Interface edits in a minibinder against the ribonuclease P protein component

The target is the ribonuclease P protein component from Bacteria candidate phyla.

Target sequence: MAKPVVDPLDSVMRRGRRVHRPGFSVYWLPLTVPLAPRIVVGQKVDKRATVRNLIRRRIRSVLSQAHLRGVGLVVVGRKPILELTFQQLKADLGRILQQIK

Starting binder sequence: PSLKEKLYDAQDLFLDILSEVGSVEGAVSKIRELRKEGKLSEDEAYRMFAYAAIFFAYNEGISPEEAAKKVGEDPEEILKIYNEIVEIFQ

Folding the sequences together gives this model.
């Protein structure tokens, strides 16, 4: 029998809970696999890699402060995220993360 | 960049490679190719090998030690990084 690759973060996006905001979407599911949160900022957000990397770093900063354990997490950036200051992103994303237990 | 930032980057690239090649074994081979081509440093490659071991352990239900050995390379170094990932993100 073939041994298909099982990627737990695919399960998070397919079966997890989700919240959508203009600048990002958050998907989560209880998981015990030791994976970092997945942060997706595609070229649809901005074609410049430097800008996409800045956005990823900002999201990572907020996720690190939340100290989430035992959860698989995917955050997908969307184009309106470019209009958020870091403090706005921190506030908006942080409120969602507080609901994850 | 911090160790945590380096681990985020390694996971992202590993997952991209895994998606492209479709197997953990194939991803390991691709990491070796990229290192040989000078596109990954030794340190970058080893962080990605640790994610390969995590996926072997998860997919096959084997221990972290057996998963690191399955990757090859320097399994003790792979296991060290594996345990750092667990400490930071588990």
């Amino acid at each position: 029998m073939a041994k298909p690759v099982v990627d737990p973060l695919d399960s998070v996006m397919r079966r997890g809970r989700r919240v959508h905001r203009p600048g990002f979407s958050v998907y989560w599911l209880p998981l015990t696999v030791p994976l970092a949160p997945r942060i997706v900022v595609g070229q649809k957000v901005d074609k410049r890699a430097t800008v996409r990397n800045l956005i990823r770093r900002r999201i990572r900063s907020v996720l690190s402060q939340a100290h989430l354990r035992g959860v698989g997490l995917v955050v997908v950036g969307r184009k309106p995220i470019l209009e958020l200051t870091f403090q706005q992103l921190k506030a908006d994303l942080g409120r969602i993360l507080q609901q994850i237990k | 960049p911090s160790l945590k930032e380096k681990l985020y980057d390694a996971q992202d690239l590993f997952l991209d490679i895994l998606s492209e090649v479709g197997s953990v074994e194939g991803a390991v081979s691709k990491i070796r190719e990229l290192r040989k081509e000078g596109k990954l440093s030794e340190d970058e490659a080893y962080r990605m090998f640790a994610y390969a071991a995590i996926f072997f352990a998860y997919n096959e239900g084997i221990s972290p030690e057996e998963a690191a050995k399955k990757v090859g390379e320097d399994p003790e170094e792979i296991l060290k990084i594996y345990n750092e990932i667990v400490e930071i993100f588990q």

All structures and binding outcomes described here are computed predictions, not measurements.

1. The first design makes the edit E87I in binder helix 5, where the glutamate only grazes target R69. The prediction for E87I is that binding stays level. Isoleucine is just as marginal a neighbor of R69, so the side chain here probably contributes little. The starting binder remains the best design so far.

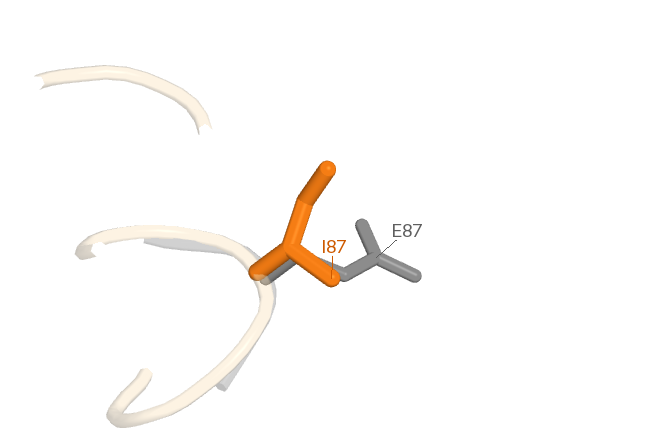
The site of E87I, with the old side chain in gray and the new one in orange; target residues, blue in close-ups, are too distant to appear here. Here and below, any dashes link polar atoms that lie close in one sampled model; a bond that most other predictions lack is treated as absent in the text.

2. Y8N replaces a helix 1 tyrosine that rests against target A36, P37 and R60. Compared with the best design so far, the variant is predicted to bind more weakly. Asparagine still reaches R60 but leaves A36 and P37, suggesting that a short polar side chain covers this nonpolar patch poorly. The edit is dropped.

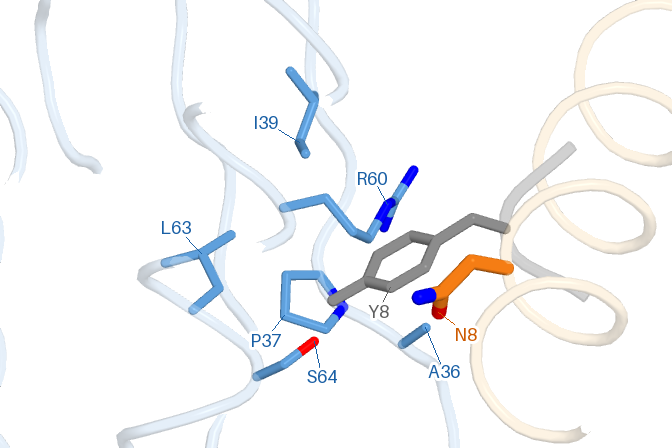
Y8N with target A36, P37, I39, R60, L63 and S64.

3. Y58E changes a helix 3 tyrosine that lies against target V6, P8 and V33. Relative to the best design so far, Y58E binds far worse in the model. The binder cannot be placed reliably, so its new contacts are unknown. Exchanging a broad ring for a charge among valines and a proline plausibly removes an important hydrophobic contact. Y58 stays.

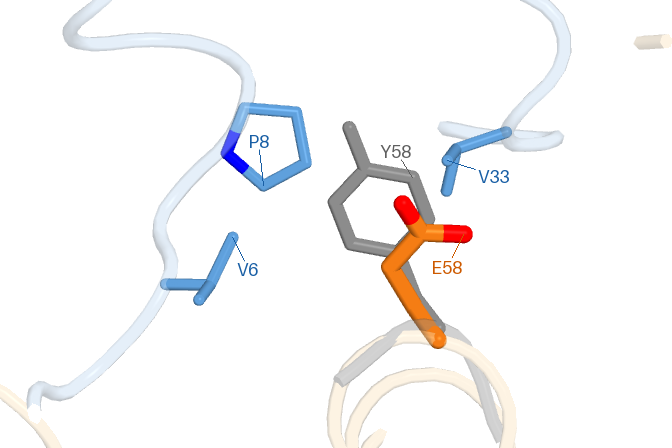
Y58E with target V6, P8 and V33.

4. Y58I/N59F alters the same tyrosine and its neighbor N59, which touches target V6 and hydrogen-bonds to its backbone. Predicted affinity is much lower than for the best design so far, and no dependable binding arrangement emerges. Isoleucine lacks the reach of tyrosine, and the phenylalanine side chain cannot supply the hydrogen bond. Either change could be responsible, and neither is kept.

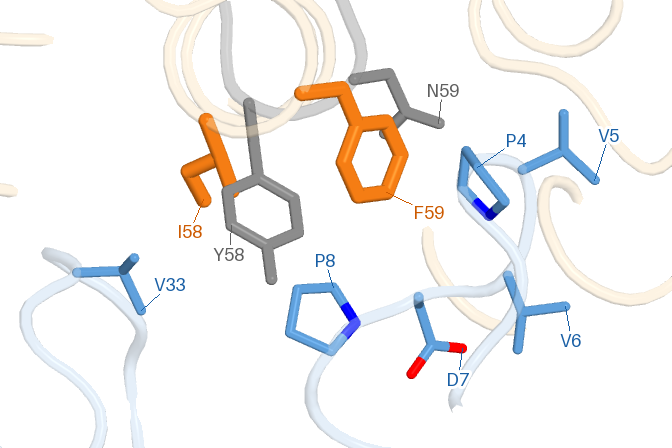
Y58I/N59F with target P4, V5, V6, D7, P8 and V33.

5. Q90N shortens the binder's C-terminal residue, which touches target T32 and P34, hydrogen-bonds to the T32 backbone, and bonds to R69 through its own backbone. Q90N has essentially no effect on predicted binding. Only the backbone bond to R69 survives, so the glutamine's other contacts appear dispensable. With no gain, Q90 is retained.

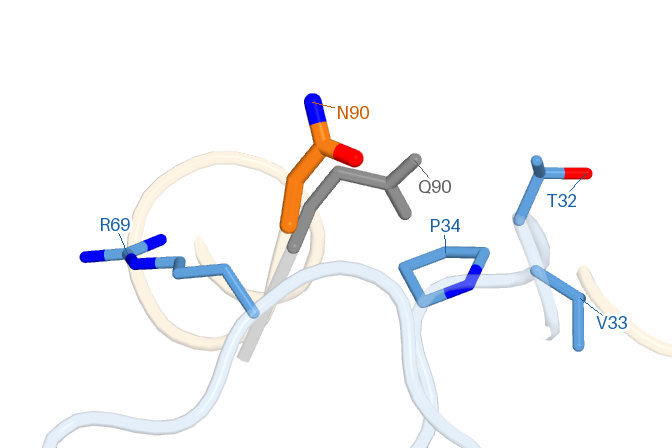
Q90N with target T32, V33, P34 and R69.

6. E5L/Q11R changes two helix 1 residues. E5 forms a salt bridge with target R60, while Q11 lies against target L35 and A36 and hydrogen-bonds to the A36 backbone. The prediction for this pair is that binding falls sharply, and the model finds no trustworthy placement. Leucine cannot pair with R60, and arginine brings a long, positive side chain close to target R38. Both could hurt, but their effects are not separated, and both are discarded.

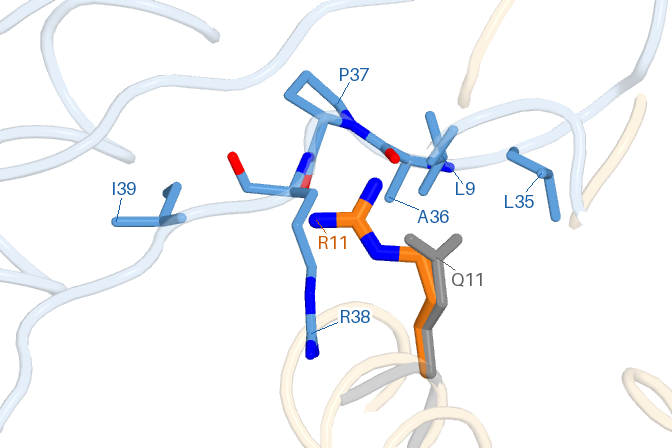
Q11R, with the variant overlaid on the earlier design's pose, beside target L9, L35, A36, P37, R38 and I39.

7. L3K/Y8L combines an edit at helix 1 residue L3, which has no consistent target contact, with another replacement of the tyrosine facing target A36, P37 and R60. Against the best design so far, the variant is expected to bind less tightly. Its position on the target is uncertain. Leucine may fit the patch poorly, or the lysine may disturb the binder or add unwelcome charge near a basic target. Neither edit is carried forward.

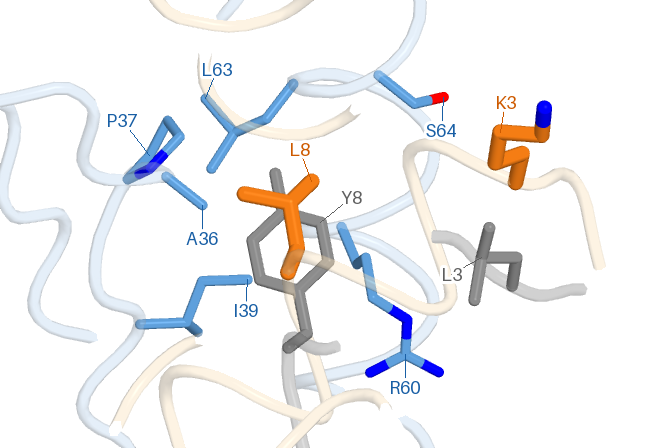
L3K/Y8L with target A36, P37, I39, R60, L63 and S64.

8. D9Y replaces a helix 1 aspartate that forms a salt bridge with target R60. Compared with the best design so far, D9Y is predicted to bind worse. The tyrosine finds no lasting partner, so the likely cost is a charge pair lost with nothing in return. D9 stays.

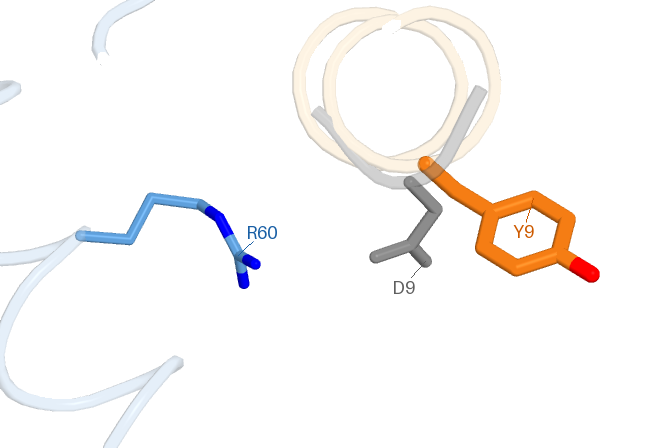
D9Y with target R60.

9. Y8I/F55Y edits the tyrosine facing target A36, P37 and R60, together with a helix 3 phenylalanine that lies against target D7, P8 and L35. Modelled affinity is much higher than for the best design so far. I8 keeps the tyrosine's partners and adds target S64, while Y55 keeps the ring contacts and adds a hydrogen bond to D7. Binder K4 now touches S64 and bonds to the backbones of target S64 and A66, although binder D12 loses its salt bridge with R60. The compact isoleucine may let helix 1 settle differently while the new hydroxyl secures helix 3, but this design cannot divide the credit. Both edits are carried forward in the new best design so far.

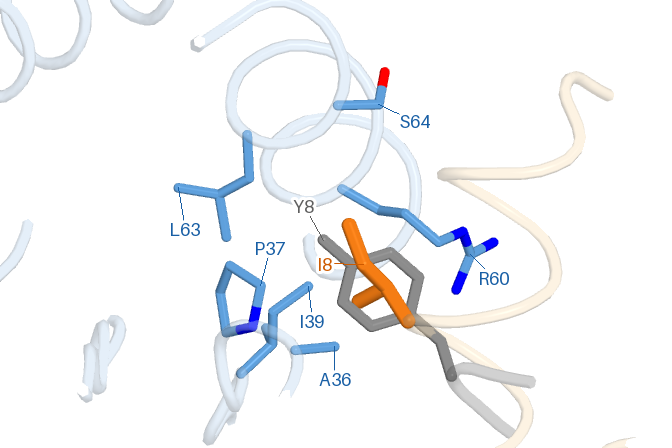
Y8I with target A36, P37, I39, R60, L63 and S64.

10. R47Y changes a helix 3 arginine that makes no persistent contact with the target. The edit improves predicted binding. The tyrosine makes no such contact either, although binder D12 gains a hydrogen bond to the backbone of target I39. Contacts at position 47 do not explain the gain; reduced positive charge or altered packing within the binder are possibilities. R47Y joins the best design so far.

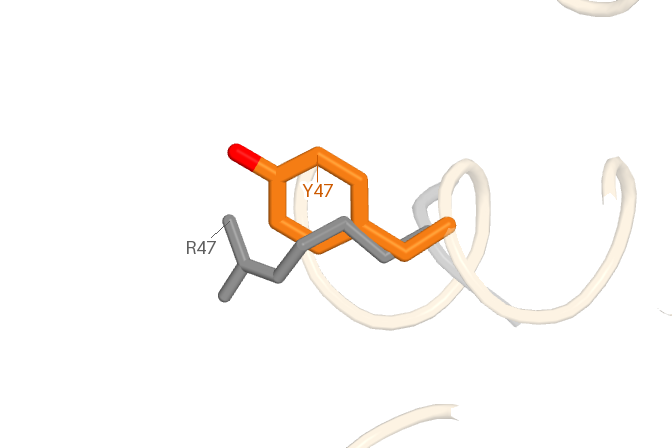
The site of R47Y, with no target residue near enough to be drawn.

11. Y55F restores the original phenylalanine in place of the tyrosine that hydrogen-bonds to target D7 and lies against D7, P8 and L35. The prediction for this reversion is that binding goes down. The ring now touches target V5, D7 and P8, but loses the hydrogen bond and its contact with L35. Binder Q90 also loses a backbone bond to target G70. Because only a hydroxyl is removed, this design supports a contribution from F55Y itself, probably through D7. Y55 is kept.

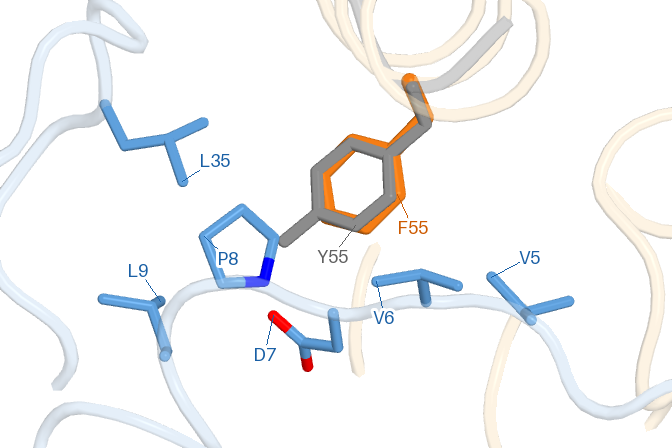
Y55F with target V5, V6, D7, P8, L9 and L35.

12. Y55R puts arginine in place of the same tyrosine, next to target D7, P8 and L35. Set against the best design so far, the variant is predicted to bind much more weakly, and its placement is unresolved. Arginine could in principle pair with D7, but a flexible, charged side chain is probably a poor substitute for a ring against proline and leucine. The edit is dropped.

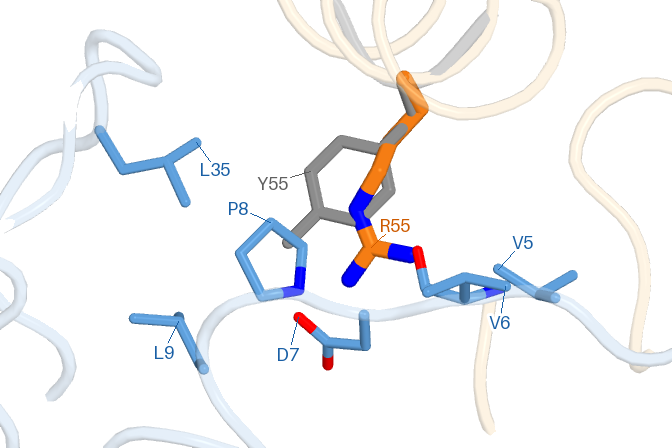
Y55R, overlaid on the earlier design's pose, with target V5, V6, D7, P8, L9 and L35.

13. D16S replaces a helix 1 aspartate that forms a salt bridge with target R38. In the model, D16S binds about as well as the best design so far. Serine makes no consistent contact, and binder D12 also loses its bonds to R38 and the I39 backbone. Meanwhile, binder E5 gains a hydrogen bond to target S64 and binder Y51 meets target L35. These gains may offset the losses, or the R38 pairing may matter little. D16 is retained.

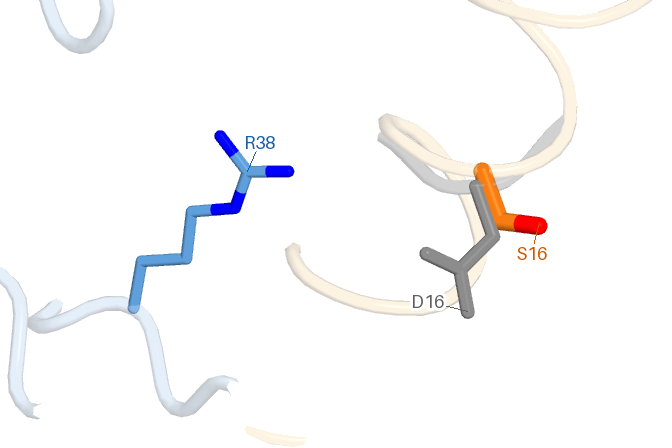
D16S with target R38.

14. E5H changes the helix 1 glutamate, which in the best design so far rests against target R60 and S64. Predicted affinity is lower for the variant. Histidine touches and hydrogen-bonds to R60 but leaves S64, and binder K4 loses its bond to the S64 backbone. Added contacts at binder I8 and D12 do not compensate. A negative charge near R60 may be worth more than a neutral hydrogen bond, and E5 stays.

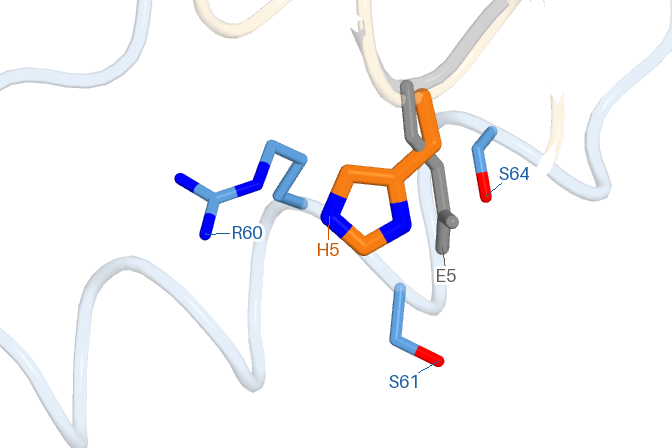
E5H with target R60, S61 and S64.

15. E5L/Y51M replaces that glutamate, beside target R60 and S64, and a helix 3 tyrosine that only brushes target L35 and A36. The pair weakens predicted binding. Leucine keeps both of the glutamate's neighbors, methionine has no regular partner, and binder Q11 loses contact with L35. The result fits a preference for an acid at position 5, though Y51M may share the cost. Both edits are discarded.

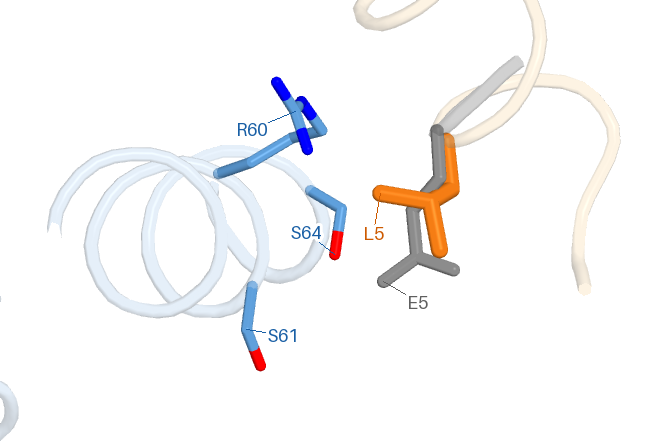
E5L with target R60, S61 and S64.

16. D12Q changes a helix 1 aspartate that forms salt bridges with target R38 and R56 and hydrogen-bonds to the I39 backbone; its own backbone also bonds to R38. The prediction for D12Q is that binding is about unchanged. Glutamine keeps only the I39 bond, while binder E5 gains a hydrogen bond to target S64 and binder Y51 meets target L35. As with D16S, the salt bridges seem replaceable, perhaps because other contacts adjust. The best design so far keeps D12.

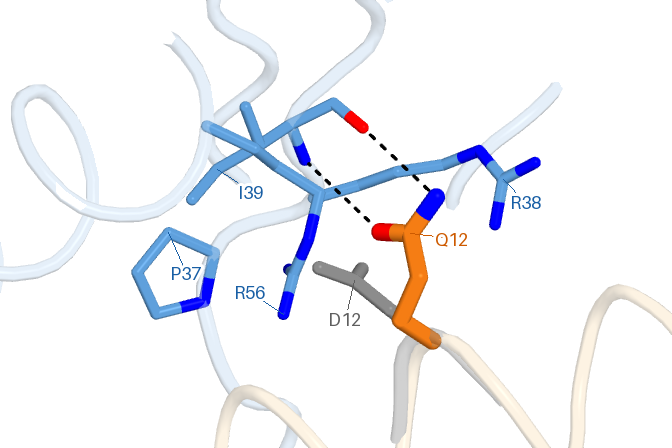
D12Q with target P37, R38, I39 and R56.

17. K4E reverses the charge of a helix 1 lysine that touches target S64 and hydrogen-bonds to the backbones of S64 and A66. Next to the best design so far, the variant is expected to bind more tightly. Glutamate stays against S64 and trades the backbone bonds for a hydrogen bond to target H67. Binder E5 now bonds to S64, and binder I8 and D12 both touch target I39, although binder Q90 loses its backbone bond to target G70. The H67 bond and a better charge match with this arginine-rich face are plausible causes. K4E becomes part of the best design so far.

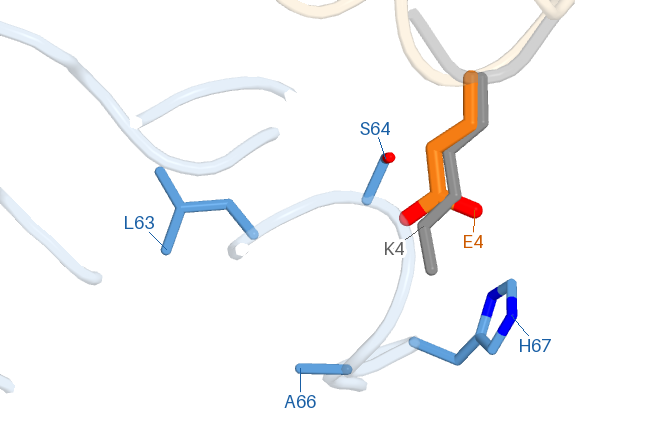
K4E with target L63, S64, A66 and H67.

18. L18M replaces a helix 1 leucine that rests against target V5. L18M is predicted to bind about as well as the best design so far. Methionine preserves the V5 contact, suggesting that either nonpolar side chain serves here. L18 is retained.

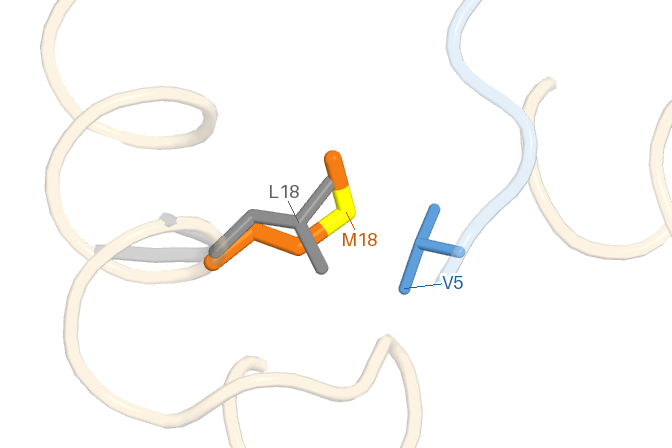
L18M with target V5.

19. E87M changes the helix 5 glutamate, whose backbone now hydrogen-bonds to target R69. Computed affinity is similar to that of the best design so far. Methionine keeps the bond, as expected for an interaction that does not use the side chain. The edit is not carried forward.

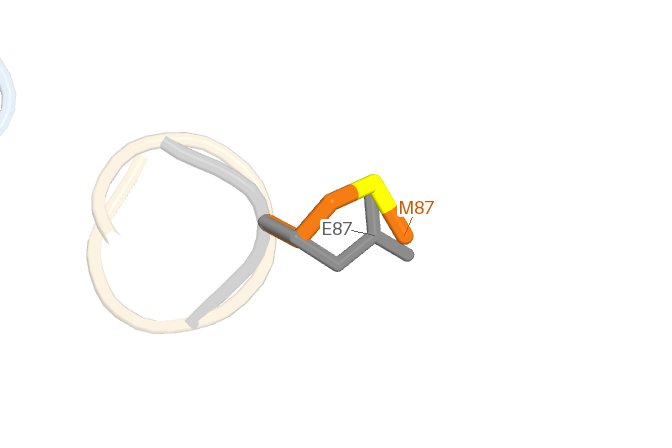
The site of E87M, with no target residue within drawing range.

The best design overall is design 17, which carries K4E/Y8I/R47Y/F55Y. It is predicted to bind far better than the starting binder, with a confidently modelled interface.

Final binder sequence: PSLEEKLIDAQDLFLDILSEVGSVEGAVSKIRELRKEGKLSEDEAYYMFAYAAIYFAYNEGISPEEAAKKVGEDPEEILKIYNEIVEIFQ

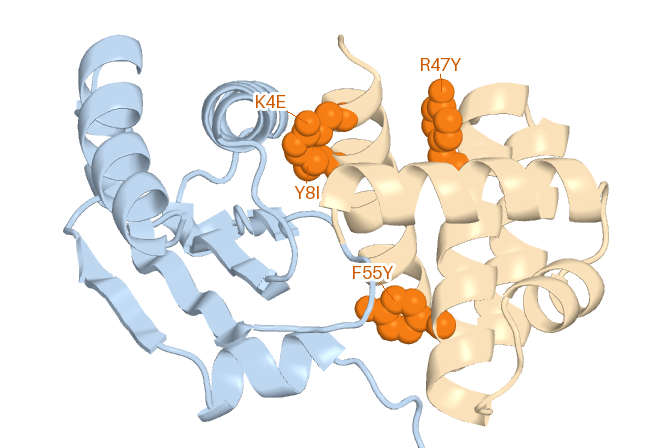
The final complex, with the target in pale blue, the binder in pale orange and the side chains that differ from the start as orange spheres.

The predictions favor a binder that covers the target's nonpolar N-terminal and V33–P37 loops with aromatic rings. Binder Y58 lies against target V6, P8 and V33, with binder N59 bonding to the V6 backbone. At binder position 55, tyrosine is preferred because it appears to combine packing against target P8 and L35 with a hydrogen bond to D7. Binder Q11 and F89 also cover target L35 and A36, and binder I54, I85 and V86 surround target P34, though none of these is tested alone.

Along helix 1, the predictions favor acids at binder positions 4, 5 and 9, facing target H67, S64, R60 and R56. Isoleucine suits position 8, against target P37, I39, R60 and S64, although it is only introduced together with F55Y. Tyrosine is favored over arginine at binder position 47, for reasons that remain unclear. Binder positions 12, 16, 18, 87 and 90 tolerate the replacements tried, so not every modelled salt bridge or hydrogen bond is needed. The changes to avoid are a charged residue in place of the ring at 55 or 58, asparagine at 8, loss of the acid at 5 or 9, and the combinations Y58I/N59F, E5L/Q11R and L3K/Y8L.